# Reshaping a minibinder for a bacterial HIT domain protein

The starting design is a 67-residue minibinder that lays two helices against a bacterial HIT domain-containing protein.

Target sequence: MHTLIHERVEAAVRGENPCVICRMSSGWAVLGDHQFLPGYSLLLADPIVDDLNDLPHEDRQQFLMDMATLGDAVLAITDAYRINYSIPGNEDPALHAHLHPRYEWEPAAMKSESVWAYSSEDHASRAFDKERDEPLMSAMRQYLTQRGSSTPTLIWN

Starting binder: GMSAEEIIELLMAYAPNVLEFIEHELKKSEEGGESEEEAEEVKEEAKEMVSKSMQRMLKKLLRAQQQ

The two are predicted to dock like this:
């Protein structure tokens, strides 16, 4: 089945997904289509599988670690105090993780609720904008690149 | 690490996102028929929240720059 996530991964491979922050070992780190909570990100598995539990053990470990590392980037760069992580997949069974940053400036009633307590209208507000969101994407990309960078392993003499 | 220019650029791009969120929540409150004076007080509170958010980000980013 060809889903929206399939389309987004294929576009990322072609260099045509404007929301791409960077490639990680298990897939693509992207900003979400809507930024009502700034820094809302996803990890899109590539190669595509239906579900988290379909991944072989090593690949599953890598996906979960990449998800957490992407969360580290959000927490390091924004004033978010927590990430709400979720992998529902009910509507789109191409494996992807949602990372919703949560903020002290959210309404008090919402701070004790999961991010999914916000209405669909709230979630759909503030569409992604390449020009507006590029400074955040650049900062996240720089953070993730530094964490993925390694020195050459050997020096000949 | 981020340069000072990159930090400033990020903060300037980030602040409108926080403000837009708060203004969205204000519009939901305005459906309750609040006065212009009450709306102005909420707007000033929102500016303080954005300022505190920006201060937290700046401190965090400067600390990371020294690491």
């Amino acid at each position: 089945m060809h889903t929206l996530i399939h389309e987004r991964v294929e576009a990322a491979v072609r260099g045509e997904n404007p929301c791409v922050i960077c490639r990680m070992s298990s897939g693509w780190a992207v900003l979400g289509d809507h930024q009502f909570l700034p820094g809302y990100s996803l990890l899109l598995a590539d190669p595509i599988v239906d579900d988290l539990n379909d991944l072989p053990h090593e690949d599953r470990q890598q996906f979960l670690m990449d998800m957490a590392t992407l969360g580290d980037a959000v927490l390091a760069i924004t004033d978010a105090y927590r990430i709400n992580y979720s992998i529902p997949g009910n509507e789109d069974p191409a494996l992807h993780a949602h990372l919703h940053p949560r903020y002290e400036w959210e309404p008090a009633a919402m701070k004790s609720e999961s991010v999914w307590a916000y209405s669909s209208e709230d979630h759909a507000s503030r569409a992604f904008d390449k020009e507006r969101d590029e400074p955040l994407m650049s900062a996240m990309r720089q953070y993730l690149t530094q964490r993925g960078s390694s020195t050459p392993t050997l020096i000949w003499n | 690490g981020m340069s000072a220019e990159e930090i400033i650029e990020l903060l300037m791009a980030y602040a409108p996102n926080v403000l837009e969120f708060i203004e969205h929540e204000l519009k939901k409150s305005e459906e309750g028929g609040e006065s212009e004076e009450e709306a102005e007080e909420v707007k000033e509170e929102a500016k303080e929240m954005v300022s505190k958010s920006m201060q937290r980000m700046l401190k965090k980013l400067l600390r990371a720059q020294q690491q």

The binder's first helix runs from the target's P135, past P38, to the loops carrying F36, W105 and Y118. Its second helix lies against target residues L75 to D79, and its N-terminus reaches A139 and Q142. All structures and binding effects described here come from computer prediction, not from experiments.

Each round makes substitutions in the parent sequence, the best design up to that point.

## Round 1: M57S

M57S is predicted to diminish binding sharply. In the binder's second helix, M57 rests against the target's T78 and D79. Serine is probably too short to cover that surface, and the variant has no reliable placement on the target.

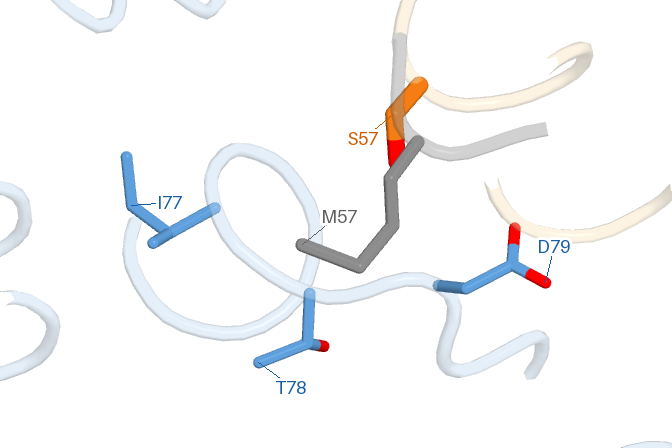
M57S beside target I77, T78 and D79, with the old side chain in gray, the new in orange and target residues in blue. Here and below, any dashes link polar atoms that lie close in one sampled model; some don't hold up in repeat predictions, and the text doesn't count them.

## Round 2: F21L

F21L brings a large predicted loss. In the binder's first helix, F21 nestles among target residues F36, L37, W105, E106, P107 and Y118. The variant's position is uncertain, suggesting that a hydrophobic side chain without the broad, flat ring is not enough.

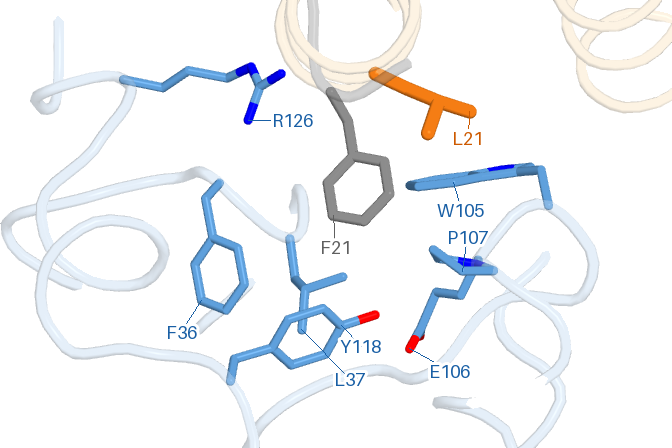
F21L overlaid on the parent's pose, near target F36, W105 and Y118.

## Round 3: M57N

With M57N, the design is predicted to bind far worse, and no clear binding mode emerges. Asparagine's short, polar side chain seems a poor replacement for methionine's nonpolar reach toward the target's T78.

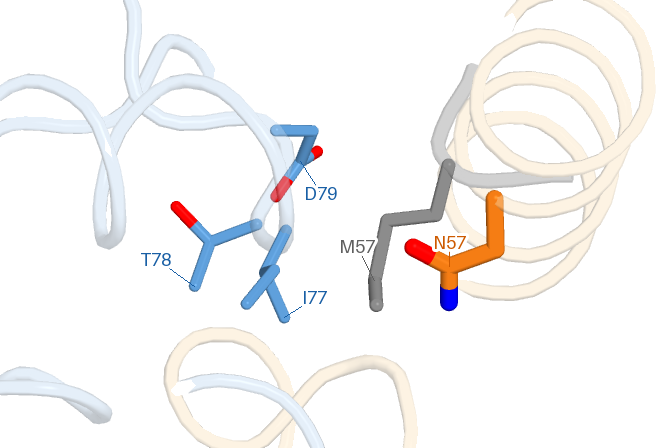
M57N overlaid on the parent's pose, beside target T78 and D79.

## Round 4: M57F

M57F is expected to reduce affinity greatly. Phenylalanine keeps the position hydrophobic, yet the complex becomes uncertain. The surface at target T78 and D79 may need methionine's slender, flexible shape as well.

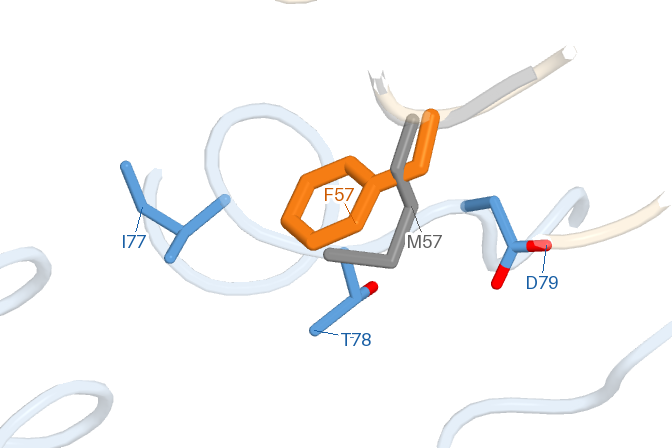
M57F beside target I77, T78 and D79.

## Round 5: F21E

F21E is far inferior by the score, with no dependable docking. Glutamate would put a negative charge in a largely nonpolar pocket beside the target's E106, likely a costly exchange for an aromatic ring.

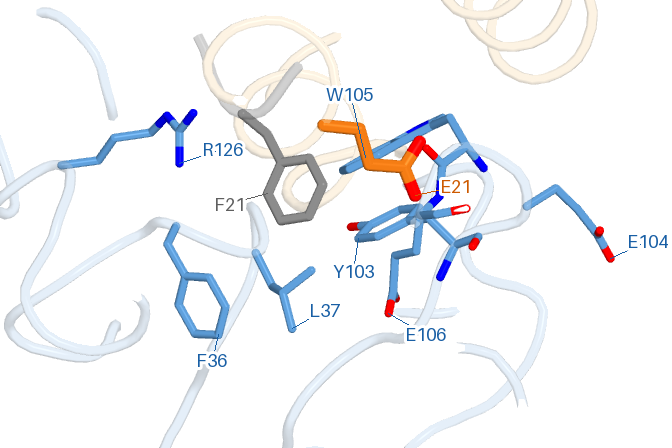
F21E overlaid on the parent's pose, near target F36, W105 and E106.

## Round 6: M2A

M2A gives a predicted loss. M2, in the binder's N-terminal loop, leans on the target's A139. Alanine may be too small to hold this end down, though the variant's placement is too doubtful to confirm it.

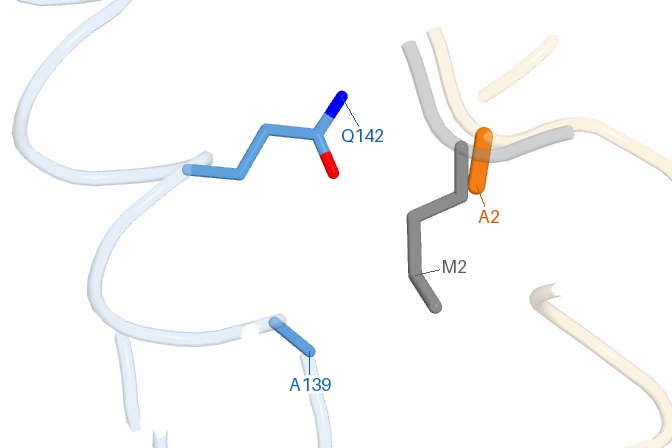
M2A near target A139 and Q142.

## Round 7: K60R

K60R is predicted to diminish binding. From the second helix, K60 hydrogen-bonds to the target's backbone at L75 and T78 and touches A76. Arginine keeps the charge but leaves the pose unresolved, perhaps because its wide tip fits those backbone oxygens less well than lysine's compact amine.

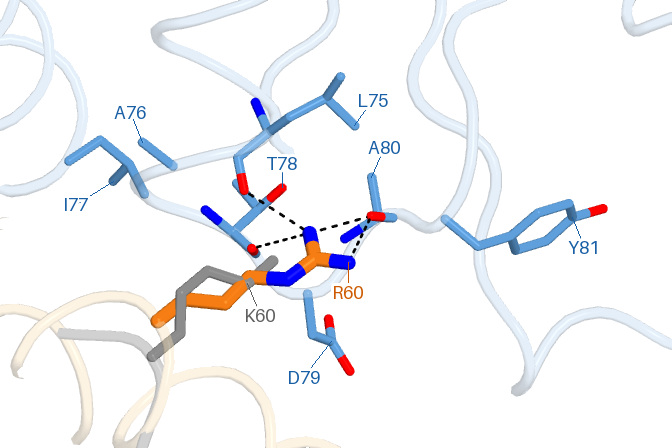
K60R beside the target stretch from L75 to Y81.

## Round 8: M2L

M2L leaves predicted binding essentially unchanged. Leucine meets the target's A139 as methionine does, so comparable nonpolar bulk appears sufficient to preserve this contact. Elsewhere, the target's D79 gains packing from binder R56 and loses its hydrogen bond with binder Y14. The parent stays.

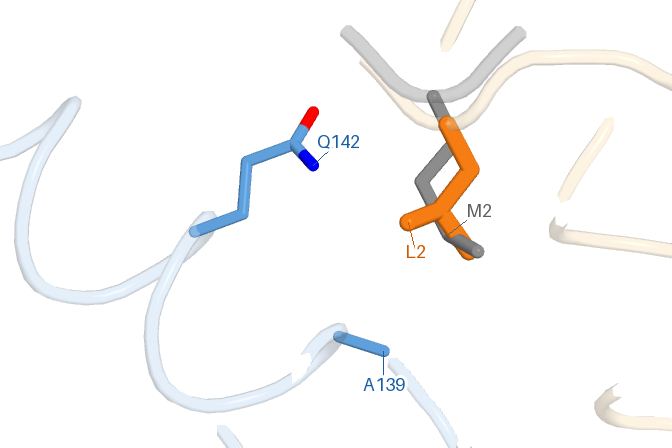
M2L near target A139 and Q142.

## Round 9: F21H

The F21H variant is predicted to bind worse, although the drop is smaller than with leucine or glutamate. It too lacks a trustworthy pose. Histidine's flat ring may partly mimic phenylalanine among the target's F36, W105 and Y118, while being too small and polar to replace it.

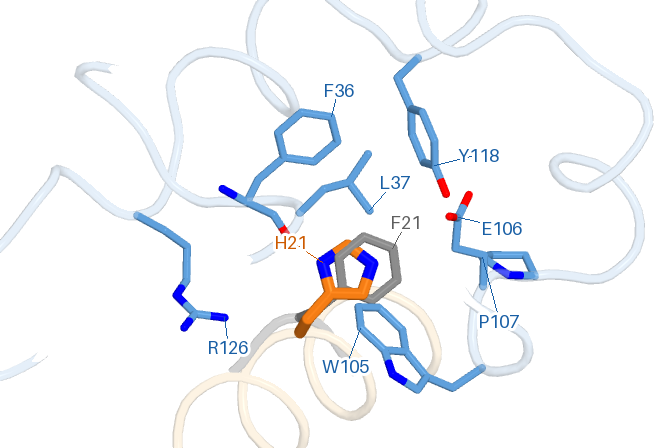
F21H near target F36, W105 and Y118.

## Round 10: E9F and A13F

Together, E9F and A13F produce a large predicted loss. These binder positions sit a turn apart in the first helix, both touching the target's P135. The added rings might crowd that contact, but the complex is poorly defined and neither substitution can be blamed individually.

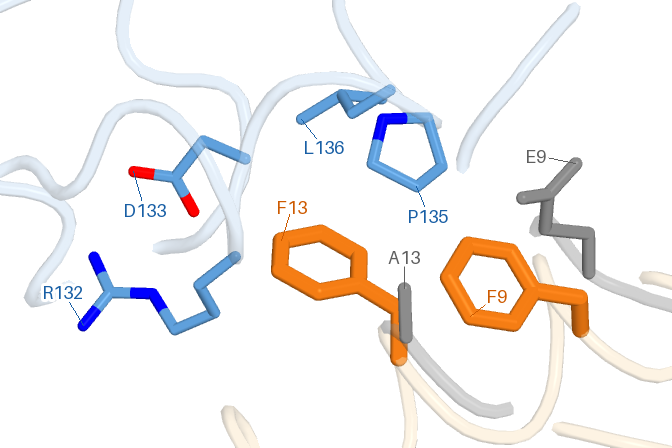
E9F and A13F near target P135 and L136.

## Round 11: I22T and M57R

Pairing I22T with M57R is expected to reduce affinity severely. The binder's I22 has no stable target contact, while M57R puts a bulky charged group against T78 and D79. No convincing pose results. Earlier rounds cast suspicion on M57R, but I22T could also contribute by loosening the binder's fold.

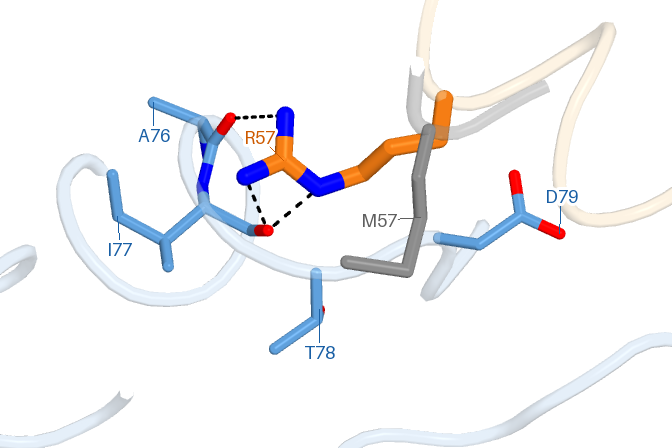
M57R beside target A76, I77, T78 and D79.

## Round 12: R56S and M57A

R56S with M57A is predicted to bind far worse, and the docking is uncertain. The pair removes both binder R56's salt bridge to target D79 and the long methionine next door. Either loss could matter, and this round cannot separate them.

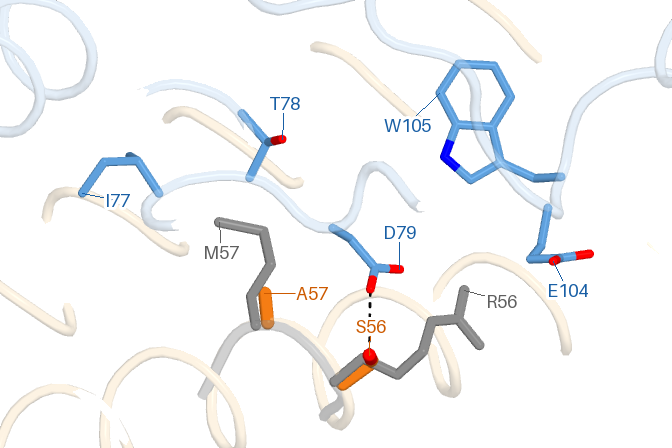
R56S and M57A near target T78, D79 and E104.

## Round 13: L10V

L10V is inferior by the score. In the first helix, L10 fits against the target's P135 and L136. Valine is shorter and less suited to helices, either of which might explain why the variant finds no assured position.

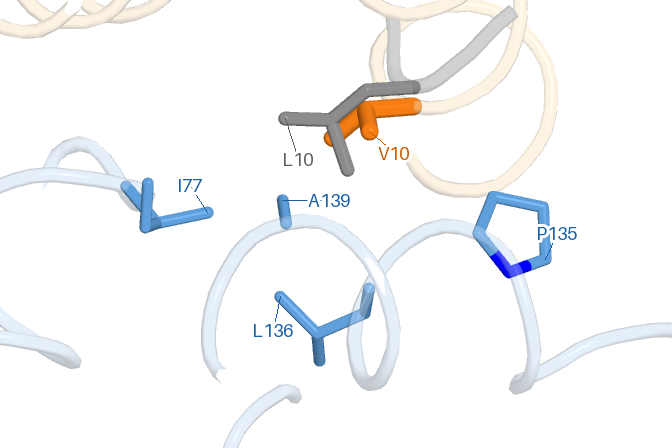
L10V near target I77, P135, L136 and A139.

## Round 14: S53Y

S53Y is expected to reduce affinity. The small S53, in the second helix, hydrogen-bonds to the target's D79. Tyrosine carries its hydroxyl much farther out and may simply not fit, although the modelled arrangement is too unsure to show a clash.

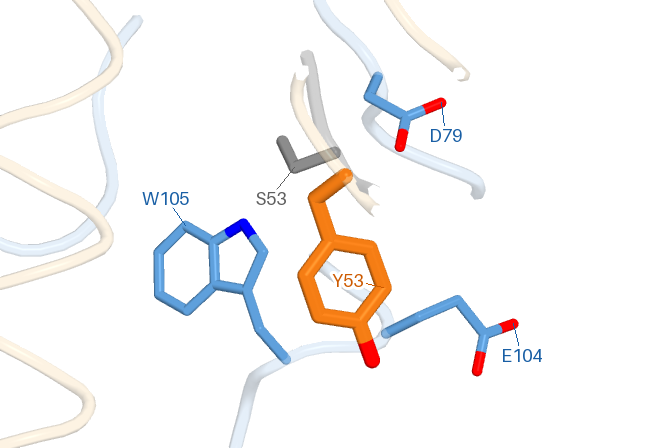
S53Y near target D79, E104 and W105.

## Round 15: E25W

E25W is predicted to boost binding strongly. One turn beyond F21, the binder's E25 touches target P107 but sits near the likewise negative D122. Tryptophan removes that charge, keeps P107 and extends to M110 and Y118. Neighboring binder residue H24 also settles against the target's F36 and S125.

Relieved repulsion and broader nonpolar packing plausibly both help. E25W joins the parent sequence.

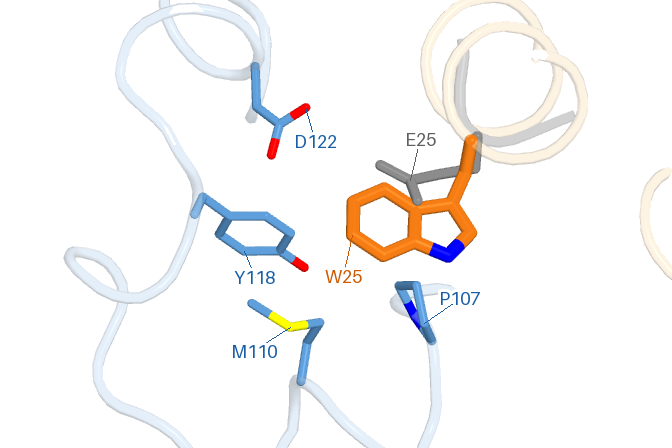
E25W with target P107, M110, Y118 and D122.

## Round 16: M2F

M2F delivers a predicted gain. Where methionine reaches only the target's A139, phenylalanine also contacts I77 and Q142. Since alanine fares worse and leucine about the same as methionine, this site appears to reward nonpolar coverage.

Elsewhere, binder G1's backbone gains a hydrogen bond to target Q146, and binder S53 gains one to W105, while binder Y14 loses its bond to D79. M2F is carried forward alongside E25W.

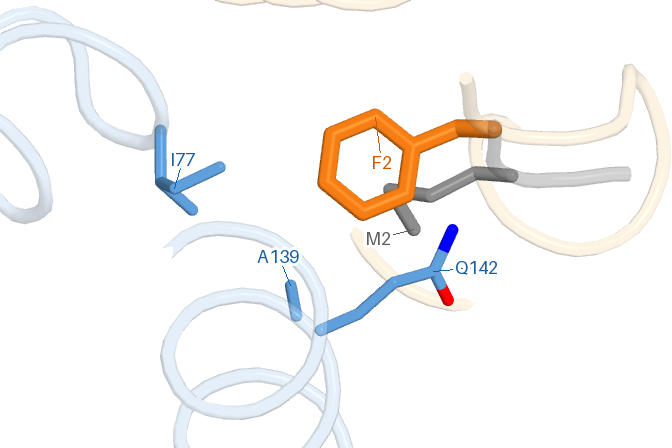
M2F with target I77, A139 and Q142.

## Round 17: Y14H and N17A

Y14H and N17A together are expected to enhance affinity. In the parent's first helix, Y14 lies against target P38, T78 and Y103 and hydrogen-bonds to Y103. Histidine keeps the packing with P38 and Y103, leaves T78, and bonds to D79 instead. At binder position 17, alanine retains the P38 contact but gives up asparagine's hydrogen bond to target R126.

Nearby, binder L10 trades target L136 for I77 and A139, binder A13 leaves P135, and G1's bond to Q146 disappears. Smaller side chains may let the helix reseat, with alanine favoring its helical shape, but neither substitution is tested alone. Both enter the parent sequence.

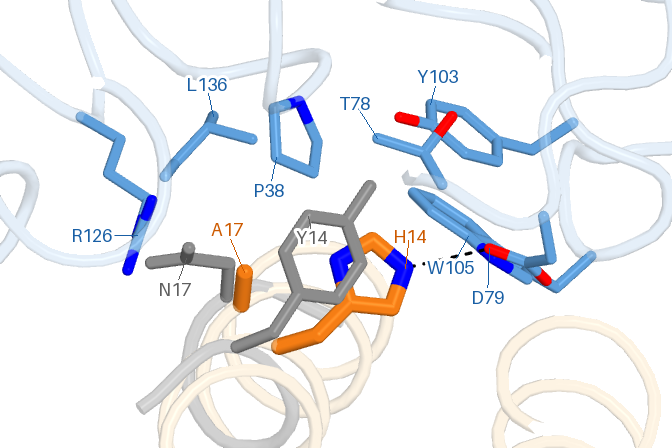
Y14H and N17A near target P38, D79, Y103 and R126.

## Round 18: M57Q

M57Q is far inferior by the score. In the current parent, M57 rests on the target's T78. Glutamine approaches methionine's length and flexibility, yet yields no credible pose, suggesting that nonpolar character matters along with shape. The methionine stays.

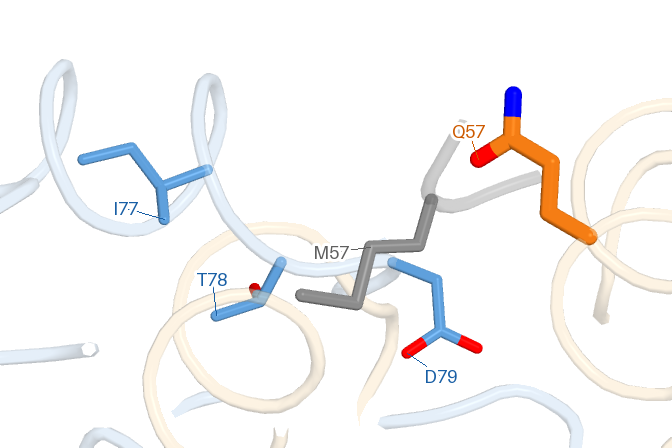
M57Q overlaid on the parent's pose, beside target I77, T78 and D79.

## What this target wants

The best design combines M2F, Y14H, N17A and E25W. It is predicted to bind far better than the start, with a confidently modelled interface.

Final binder: GFSAEEIIELLMAHAPAVLEFIEHWLKKSEEGGESEEEAEEVKEEAKEMVSKSMQRMLKKLLRAQQQ

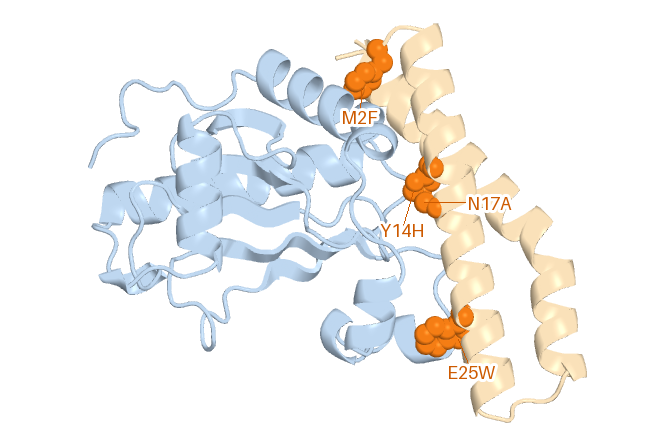
The final complex, with the target pale blue, the binder pale orange and the changed side chains as orange spheres.

The predictions favor large aromatic side chains at three binder positions: F21 among the target's F36, W105 and Y118, W25 against P107, M110 and Y118, and F2 over I77, A139 and Q142. Between these sites, they prefer leucine to valine at binder position 10, and favor H14 with A17 as a pair beside target P38.

On the second helix, they favor keeping the flexible, nonpolar M57 against target T78, since every variant replacing it suffers a large predicted loss. The binder's K60 suits the nearby target backbone, while S53 and R56 supply polar partners for D79, although R56 is never changed alone.

The predictions argue against shrinking binder positions 2, 10 or 21, placing a negative charge at 21 or 25, or swapping K60 for arginine. Extra bulk also needs the right site: tyrosine at 53, phenylalanine at 57 and paired phenylalanines at 9 and 13 are all expected to reduce affinity.